# Designing a nanobody against a SnoaL-like protein

The target is a SnoaL-like protein from the Rhizobium/Agrobacterium group.

Target sequence: MAYRQPQNLQVIRPVQVLPETIDDFFTALNDEDLAGVVRGFASDAVINDQMQELSGIEEIIGWAEQDIIGFHVRAAILDTRLRPSGAIVSAKITGDFNAPGLPEPLIMLFYFVLSDNLIDQLIILRSGV

Starting nanobody sequence: EVQLLESGGGEVQPGGSLRLSCAASGFTFSRSWMSWYRQAPGKQREWVSTIGPLGDTYYAESVKGRFTISRDNAKNTLYLQMSSLRAEDTAVYYCATNKGGGFIGGLTEPDYWGQGTLVTVKP

Modelled complex:
């Protein structure tokens, strides 16, 4: 469906702005800030990382420390789709990976569910699954 | 304790087929990244194929179109269907895993390895 352009205005396509909690997560990840990566999660949050379930803040801290910070993960956001209670973020992922046969570029989808401005659920999937 | 037991190796003529199996135990197979590697005599171990917990598959260029990786989560079994076999496919084939899921499980080399099954493609 085509959108009609407003008369007399420079057309500025809407930029989808991430909720602050989600934006802070990626900022902390890219800064290797462990406390910042974890800060936005609810105490009973669940991460499903490619079918690996992590439940509660202690497991999420371990995941952030070992899998995110420990491999120097970086995320370059490619696309953001706002949802009523969260967002879906597509990002190019780099890090200290050593498996053969990795796709180039490596694209991951992050499905965030927020509750009371905290991350209640995060699902991480490889693009194209 | 993680256990991986390969079977199905043997001798085959060029152009022939074999199906390898890997019985897995001691971890949650259905949530794990699983791989096949091989090692020919005098050569470095090389990656053959990987399958993720969601069923996505990846192949070394040398085997694309000839080999098919699959999994049966109900039987905790990994498979490698090999077709159009060539002399250069002669190797000991290994089943391997990090036993975990997550995107890291598919992005790092495996920590756990089976003892291997020999595939010999006759000259």
């Amino acid at each position: 469906m085509a959108y009609r352009q407003p008369q007399n205005l420079q057309v500025i396509r809407p930029v989808q702005v991430l909720p602050e909690t989600i934006d802070d997560f990626f900022t902390a990840l890219n800064d290797e800030d462990l406390a910042g990566v974890v800060r936005g999660f609810a105490s009973d949050a669940v991460i499903n990382d490619q079918m690996q379930e992590l439940s509660g803040i202690e497991e999420i801290i371990g995941w952030a420390e070992q899998d995110i910070i420990g491999f120097h993960v970086r995320a370059a956001i490619l696309d953001t789709r706002l949802r009523p209670s969260g967002a879906i973020v597509s990002a190019k992922i780099t890090g200290d990976f050593n498996a053969p046969g990795l796709p180039e570029p490596l694209i991951m989808l992050f499905y965030f569910v927020l509750s009371d401005n905290l991350i209640d659920q995060l699902i991480i999937l490889r693009s194209g699954v | 304790e993680v256990q991986l037991l390969e079977s199905g190796g043997g001798e085959v003529q060029p152009g022939g087929s074999l199906r390898l199996s890997c019985a897995a135990s001691g971890f949650t197979f259905s949530r794990s990244w699983m791989s096949w590697y091989r090692q020919a005599p005098g050569k470095q171990r090389e990656w053959v194929s990987t399958i993720g917990p969601l069923g996505d598959t990846y192949y070394a260029e040398s085997v694309k179109g000839r080999f098919t990786i699959s999994r049966d989560n109900a039987k905790n079994t990994l498979y490698l269907q090999m077709s159009s076999l060539r002399a250069e496919d002669t190797a000991v084939y290994y089943c391997a895993t990090n036993k975990g899921g997550g995107f890291i499980g598919g992005l790092t080399e495996p920590d756990y390895w089976g003892q291997g099954t020999l595939v010999t493609v006759k000259p």

Every structure and binding outcome here is a computer prediction rather than a measurement.

## Trial 1: p.Phe103Met

Is p.Phe103Met, in the binder's CDR3 loop (numbering each chain sequentially), likely to strengthen binding? Yes, likely. Phenylalanine packs against target Asp49, Ile68, Phe97 and Met108. Methionine keeps the backbone hydrogen bond to Asp49 and settles against target Val73 and Met108. Its flexible chain may fit this hydrophobic patch more comfortably than a rigid ring. This variant becomes the current lead.

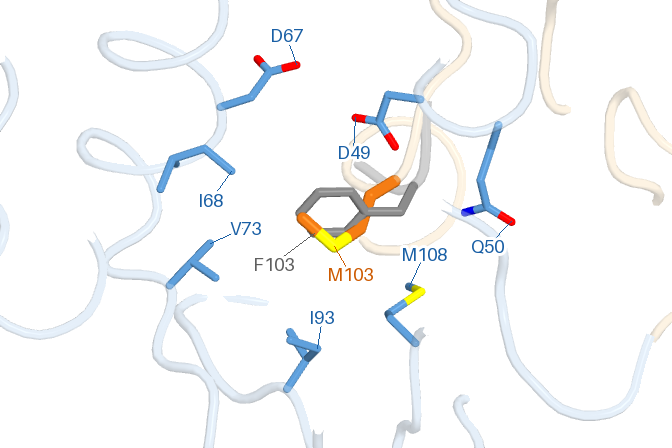
The p.Phe103Met site, with the old side chain gray, the new one orange and target residues, including Asp49, Val73 and Met108, blue. Throughout, dashed lines are the polar contacts of just the one model drawn; the text counts only contacts that most of the models share.

## Trial 2: p.Leu54Gly

Which way does predicted affinity move with p.Leu54Gly in CDR2? Sharply downward. Binder Leu54 rests on target Met51, whereas the glycine variant cannot be placed reliably on the target. Removing the side chain probably costs a hydrophobic contact and loosens the loop. Leucine stays.

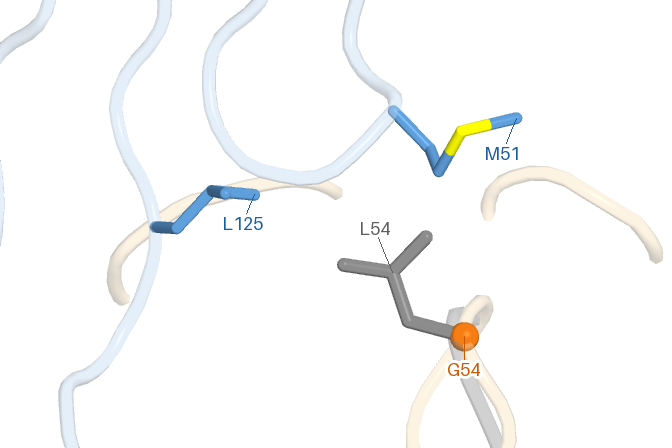
The p.Leu54Gly variant laid onto the earlier pose, near target Met51 and Leu125.

## Trial 3: p.Met103Thr

In what direction, if any, would p.Met103Thr move modelled binding? Far downward. Methionine reaches target Val73 and Met108, but threonine yields no trustworthy complex. A short, polar, branched residue probably cannot fill the hydrophobic space that both methionine and phenylalanine reach. The current lead keeps Met103.

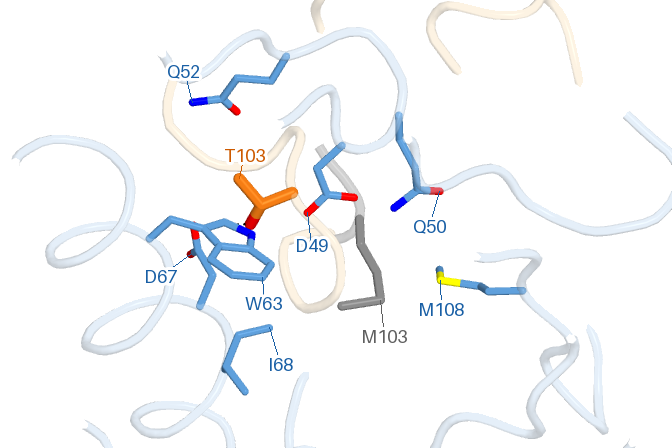
The p.Met103Thr site with target Asp49, Ile68 and Met108.

## Trial 4: p.Asn98Thr + p.Gly100Leu

Can you tell whether p.Asn98Thr + p.Gly100Leu, both in CDR3, improves or worsens predicted binding? It improves it. Binder position 98 makes no lasting target contact before or after. Position 100 also has none as glycine, but leucine leans on target Phe71. Meanwhile, binder Gly102 loses its backbone pairing with target Asp49.

Covering an aromatic ring with a hydrophobic side chain could explain the gain, although neither mutation is tested alone. Both join the current lead.

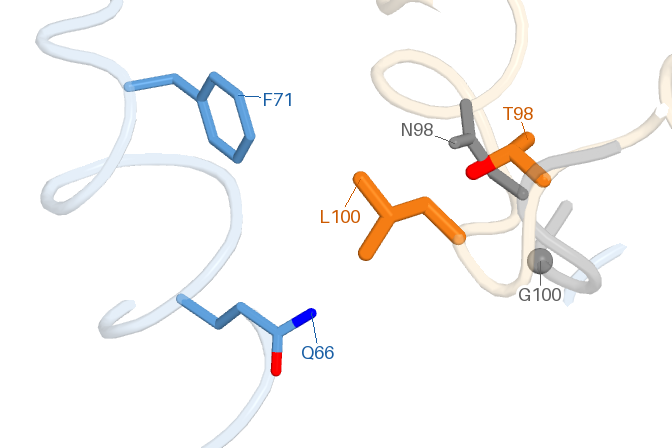
The p.Asn98Thr + p.Gly100Leu sites with target Gln66 and Phe71.

## Trial 5: p.Gly102Tyr

Is p.Gly102Tyr in CDR3 likely to tighten binding? No, it probably weakens it greatly. In the current lead, the Gly102 backbone hydrogen-bonds to target Gln52. With tyrosine, no dependable binding arrangement emerges. The loop may need glycine's small size or unusual backbone freedom here, and the mutation is dropped.

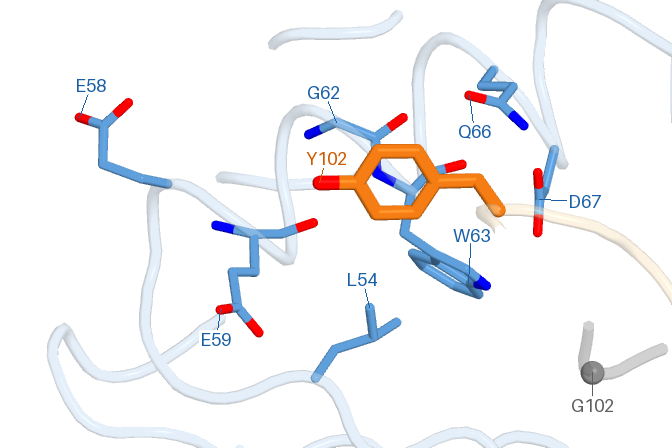
The p.Gly102Tyr variant laid onto the earlier pose, near target Trp63, Gln66 and Asp67.

## Trial 6: p.Gly106Asp + p.Leu107Val

Where does computed affinity go with p.Gly106Asp + p.Leu107Val in CDR3? Steeply downward. The binder's Gly106 backbone hydrogen-bonds to target Arg126. Binder Leu107 nestles among target Phe97, Leu102 and Leu106 while pairing its backbone with those of target Asn98 and Ala99.

The variant's placement is too uncertain to show new contacts. Aspartate may crowd the loop and valine may underfill the hydrophobic patch, but their effects cannot be separated. Neither is kept.

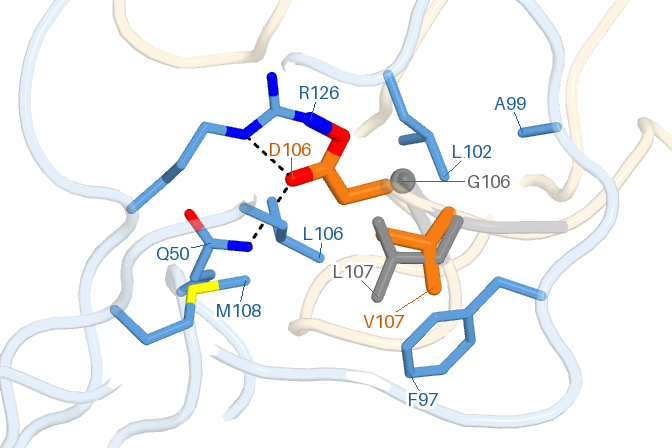
The p.Gly106Asp + p.Leu107Val sites with target Phe97, Leu102, Leu106 and Arg126.

## Trial 7: p.Pro53Trp

How, if at all, would p.Pro53Trp in CDR2 shift predicted binding? A long way down. Proline sits against target Met51, and the tryptophan variant finds no convincing position on the target. The large indole may not fit, or the loop may depend on proline's rigidity. Pro53 remains.

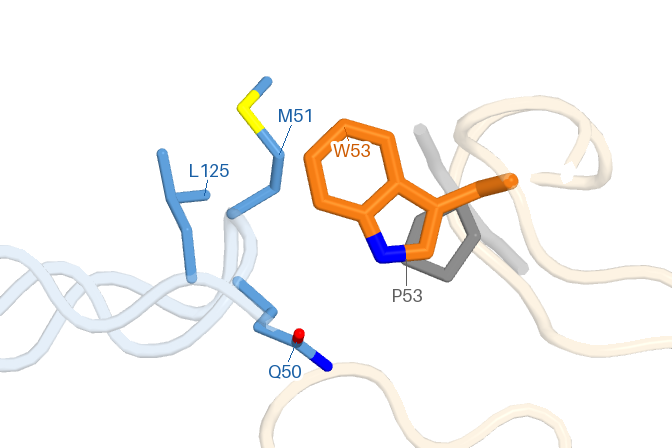
The p.Pro53Trp site with target Gln50, Met51 and Leu125.

## Trial 8: p.Glu109Asp

Does p.Glu109Asp in CDR3 improve or worsen expected binding? It worsens it. Glutamate packs against target Asn98 and hydrogen-bonds to it through the backbone. Aspartate keeps that bond but exchanges the packing for another hydrogen bond. Since the charge is unchanged, the longer chain's packing may be worth more than a polar bond that must compete with water. Glu109 stays.

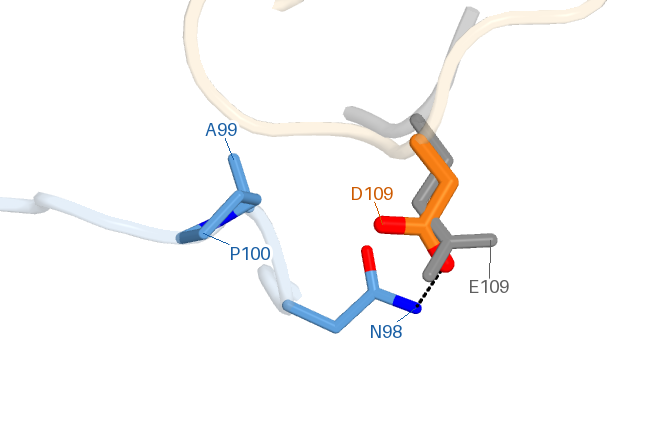
The p.Glu109Asp site with target Asn98, Ala99 and Pro100.

## Trial 9: p.Leu100Pro

Is p.Leu100Pro in CDR3 likely to strengthen binding? No, it probably weakens it. Leucine's contact with target Phe71 gives way to a glancing touch on target Gln52. Binder Met103 gains packing against target Ile68, but binder Pro53 leaves target Met51, and binder Gly106 loses its bond to target Arg126. These scattered changes suggest that proline reshapes the loop as well as uncovering Phe71. The current lead retains leucine.

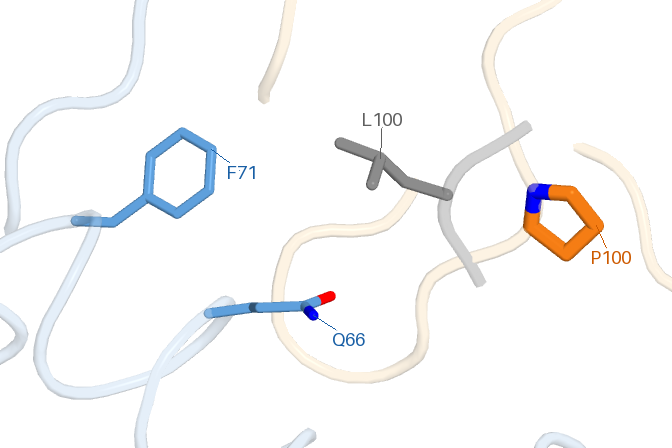
The p.Leu100Pro site with target Gln66 and Phe71.

## Trial 10: p.Asp56Tyr

Which direction does modelled affinity take with p.Asp56Tyr in CDR2? Downward. Both side chains lie against target Val129, so the ring finds no new partner, and binder Gly106 loses its backbone bond to target Arg126. Extra bulk or the loss of negative charge may disturb that arginine's surroundings. Asp56 is kept.

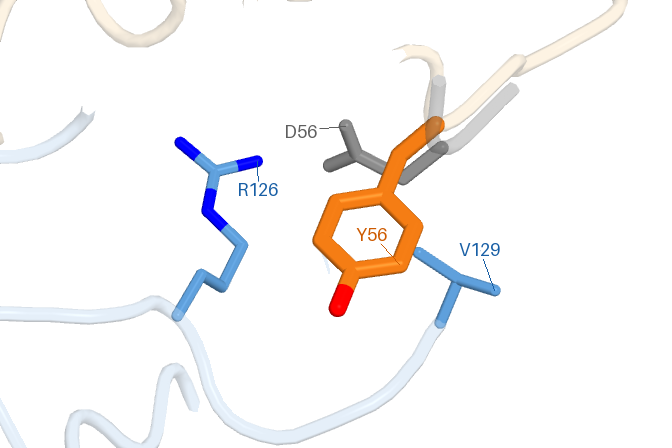
The p.Asp56Tyr site with target Arg126 and Val129.

## Trial 11: p.Arg31Lys

In what direction, if any, would p.Arg31Lys in CDR1 move predicted binding? Upward. Arginine only grazes target Met51 at this stage, and lysine does the same while preserving the positive charge. The contacts do not explain the gain. Lys31 enters the current lead.

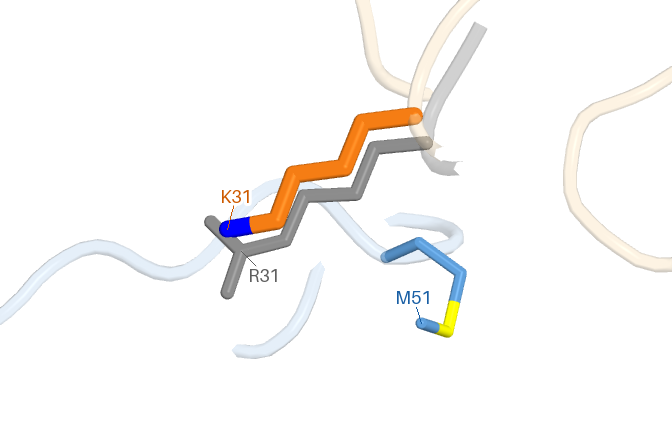
The p.Arg31Lys site with target Met51.

## Trial 12: p.Gly106Leu

Can you tell whether p.Gly106Leu in CDR3 helps or harms computed binding? It harms it severely. Leucine reaches target Leu102, and binder Tyr58 gains contact with target Pro103. However, backbone hydrogen bonds disappear from binder position 106 to target Arg126 and from binder Gly102 to target Gln52.

As may also happen with aspartate, a side chain here seems to upset the loop's fit, and added packing does not compensate. Glycine stays.

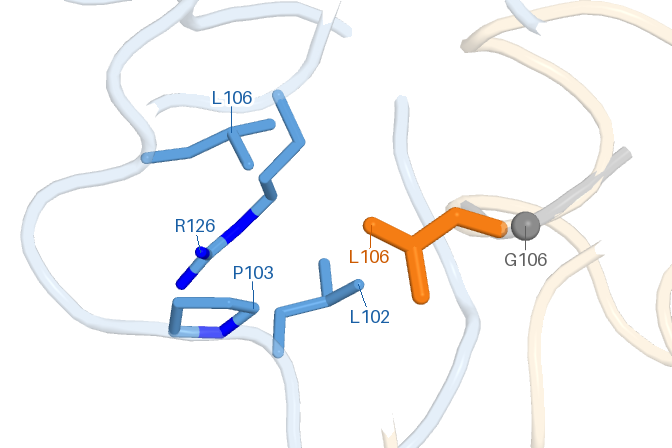
The p.Gly106Leu site with target Leu102, Pro103 and Arg126.

## Trial 13: p.Leu54Gly + p.Met103Phe

Is p.Leu54Gly + p.Met103Phe, spanning CDR2 and CDR3, likely to improve binding? No, it probably makes it much weaker. Binder Leu54 now contacts target Met51 and Val129, whereas glycine merely brushes Met51. Phenylalanine at 103 keeps the backbone bond to target Asp49 and the contact with target Met108, adding packing against Asp49 and Ile68.

Earlier single mutations favor leucine at 54 and methionine at 103, so both changes may contribute to the loss. Neither is adopted.

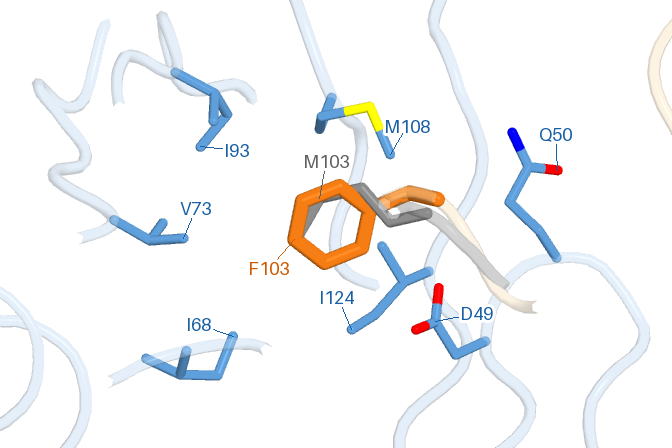
The p.Met103Phe site with target Asp49, Ile68 and Met108.

## Trial 14: p.Ile104Thr + p.Leu107Ile

Which way does expected affinity move with p.Ile104Thr + p.Leu107Ile in CDR3? Far downward. Threonine at 104 still meets target Asp67 and Phe71, though it offers less hydrophobic surface. Isoleucine at 107 preserves the backbone pairing and the contacts with target Phe97 and Leu102, but misses target Leu106. Binder Glu109 also loses its backbone bond to target Asn98.

Like valine, isoleucine branches close to the backbone, which may suit position 107 poorly, but neither is tested alone. The current lead is unchanged.

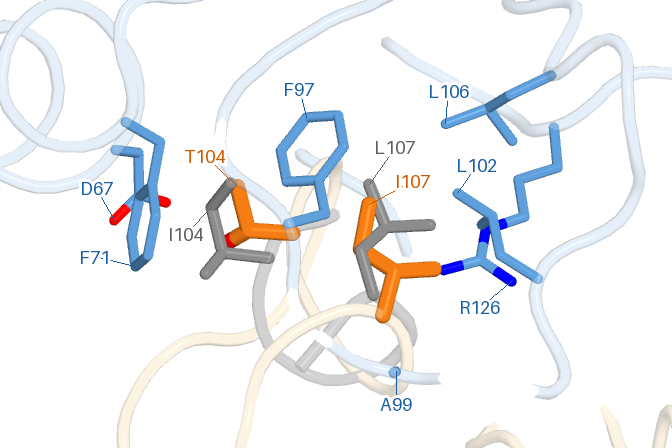
The p.Ile104Thr + p.Leu107Ile sites with target Asp67, Phe71, Phe97 and Leu106.

## Trial 15: p.Pro53Asn + p.Tyr58Leu

Where, if anywhere, would p.Pro53Asn + p.Tyr58Leu in CDR2 take predicted binding? Sharply downward. Binder Pro53 rests on target Met51, while binder Tyr58 both lies against and hydrogen-bonds to target Arg126. The variant gives no reliable complex. Asparagine lacks proline's rigidity, and leucine lacks tyrosine's ring and hydroxyl, so either could be responsible. Both are discarded.

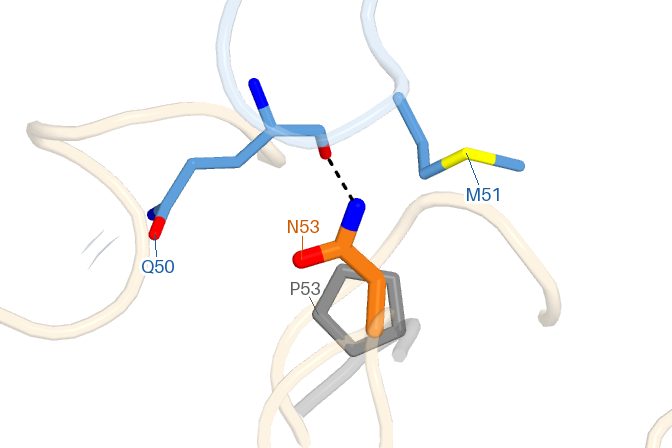
The p.Pro53Asn site with target Gln50 and Met51.

## The final design and what the target wants

The best design carries p.Arg31Lys + p.Asn98Thr + p.Gly100Leu + p.Phe103Met. It is predicted to bind far better than the starting nanobody, with moderate confidence in the modelled interface.

Final sequence: EVQLLESGGGEVQPGGSLRLSCAASGFTFSKSWMSWYRQAPGKQREWVSTIGPLGDTYYAESVKGRFTISRDNAKNTLYLQMSSLRAEDTAVYYCATTKLGGMIGGLTEPDYWGQGTLVTVKP

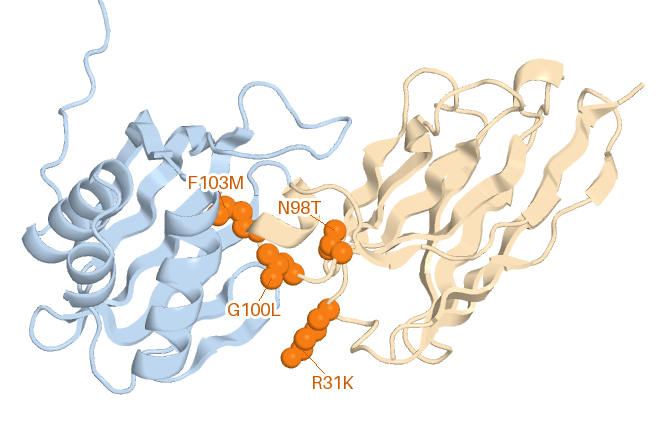
The final complex, with the target pale blue, the binder pale orange and side chains that differ from the start as orange spheres.

The predictions favor a CDR3 with hydrophobic side chains of particular shapes. At binder position 103, facing target Met108, methionine does better than phenylalanine and much better than threonine. Binder Leu100 and Ile104, alongside Thr108, cover target Phe71. Binder Leu107 fills the patch formed by target Phe97, Leu102 and Leu106, although the evidence for positions 104 and 107 comes only from paired mutations. Glycine is preferred at binder positions 102 and 106, whose backbones bond to target Gln52 and Arg126, and glutamate beats aspartate at 109.

In CDR2, the predictions favor keeping Pro53 and Leu54 against target Met51, Asp56 beside target Val129, and Tyr58 on target Arg126. Binder Trp33 also meets that arginine, and framework Tyr37 and Trp47 rest on target Pro100, but these residues are untested. Lysine is preferred to arginine at binder position 31 for no evident structural reason.

The changes to avoid, on these predictions, are side chains at binder positions 102 and 106, large aromatics at 53 and 56, proline at 100, and shorter side chains at 54, 103 and 109. New packing is a poor bargain here when it comes with the loss of the binder's backbone bond to target Arg126.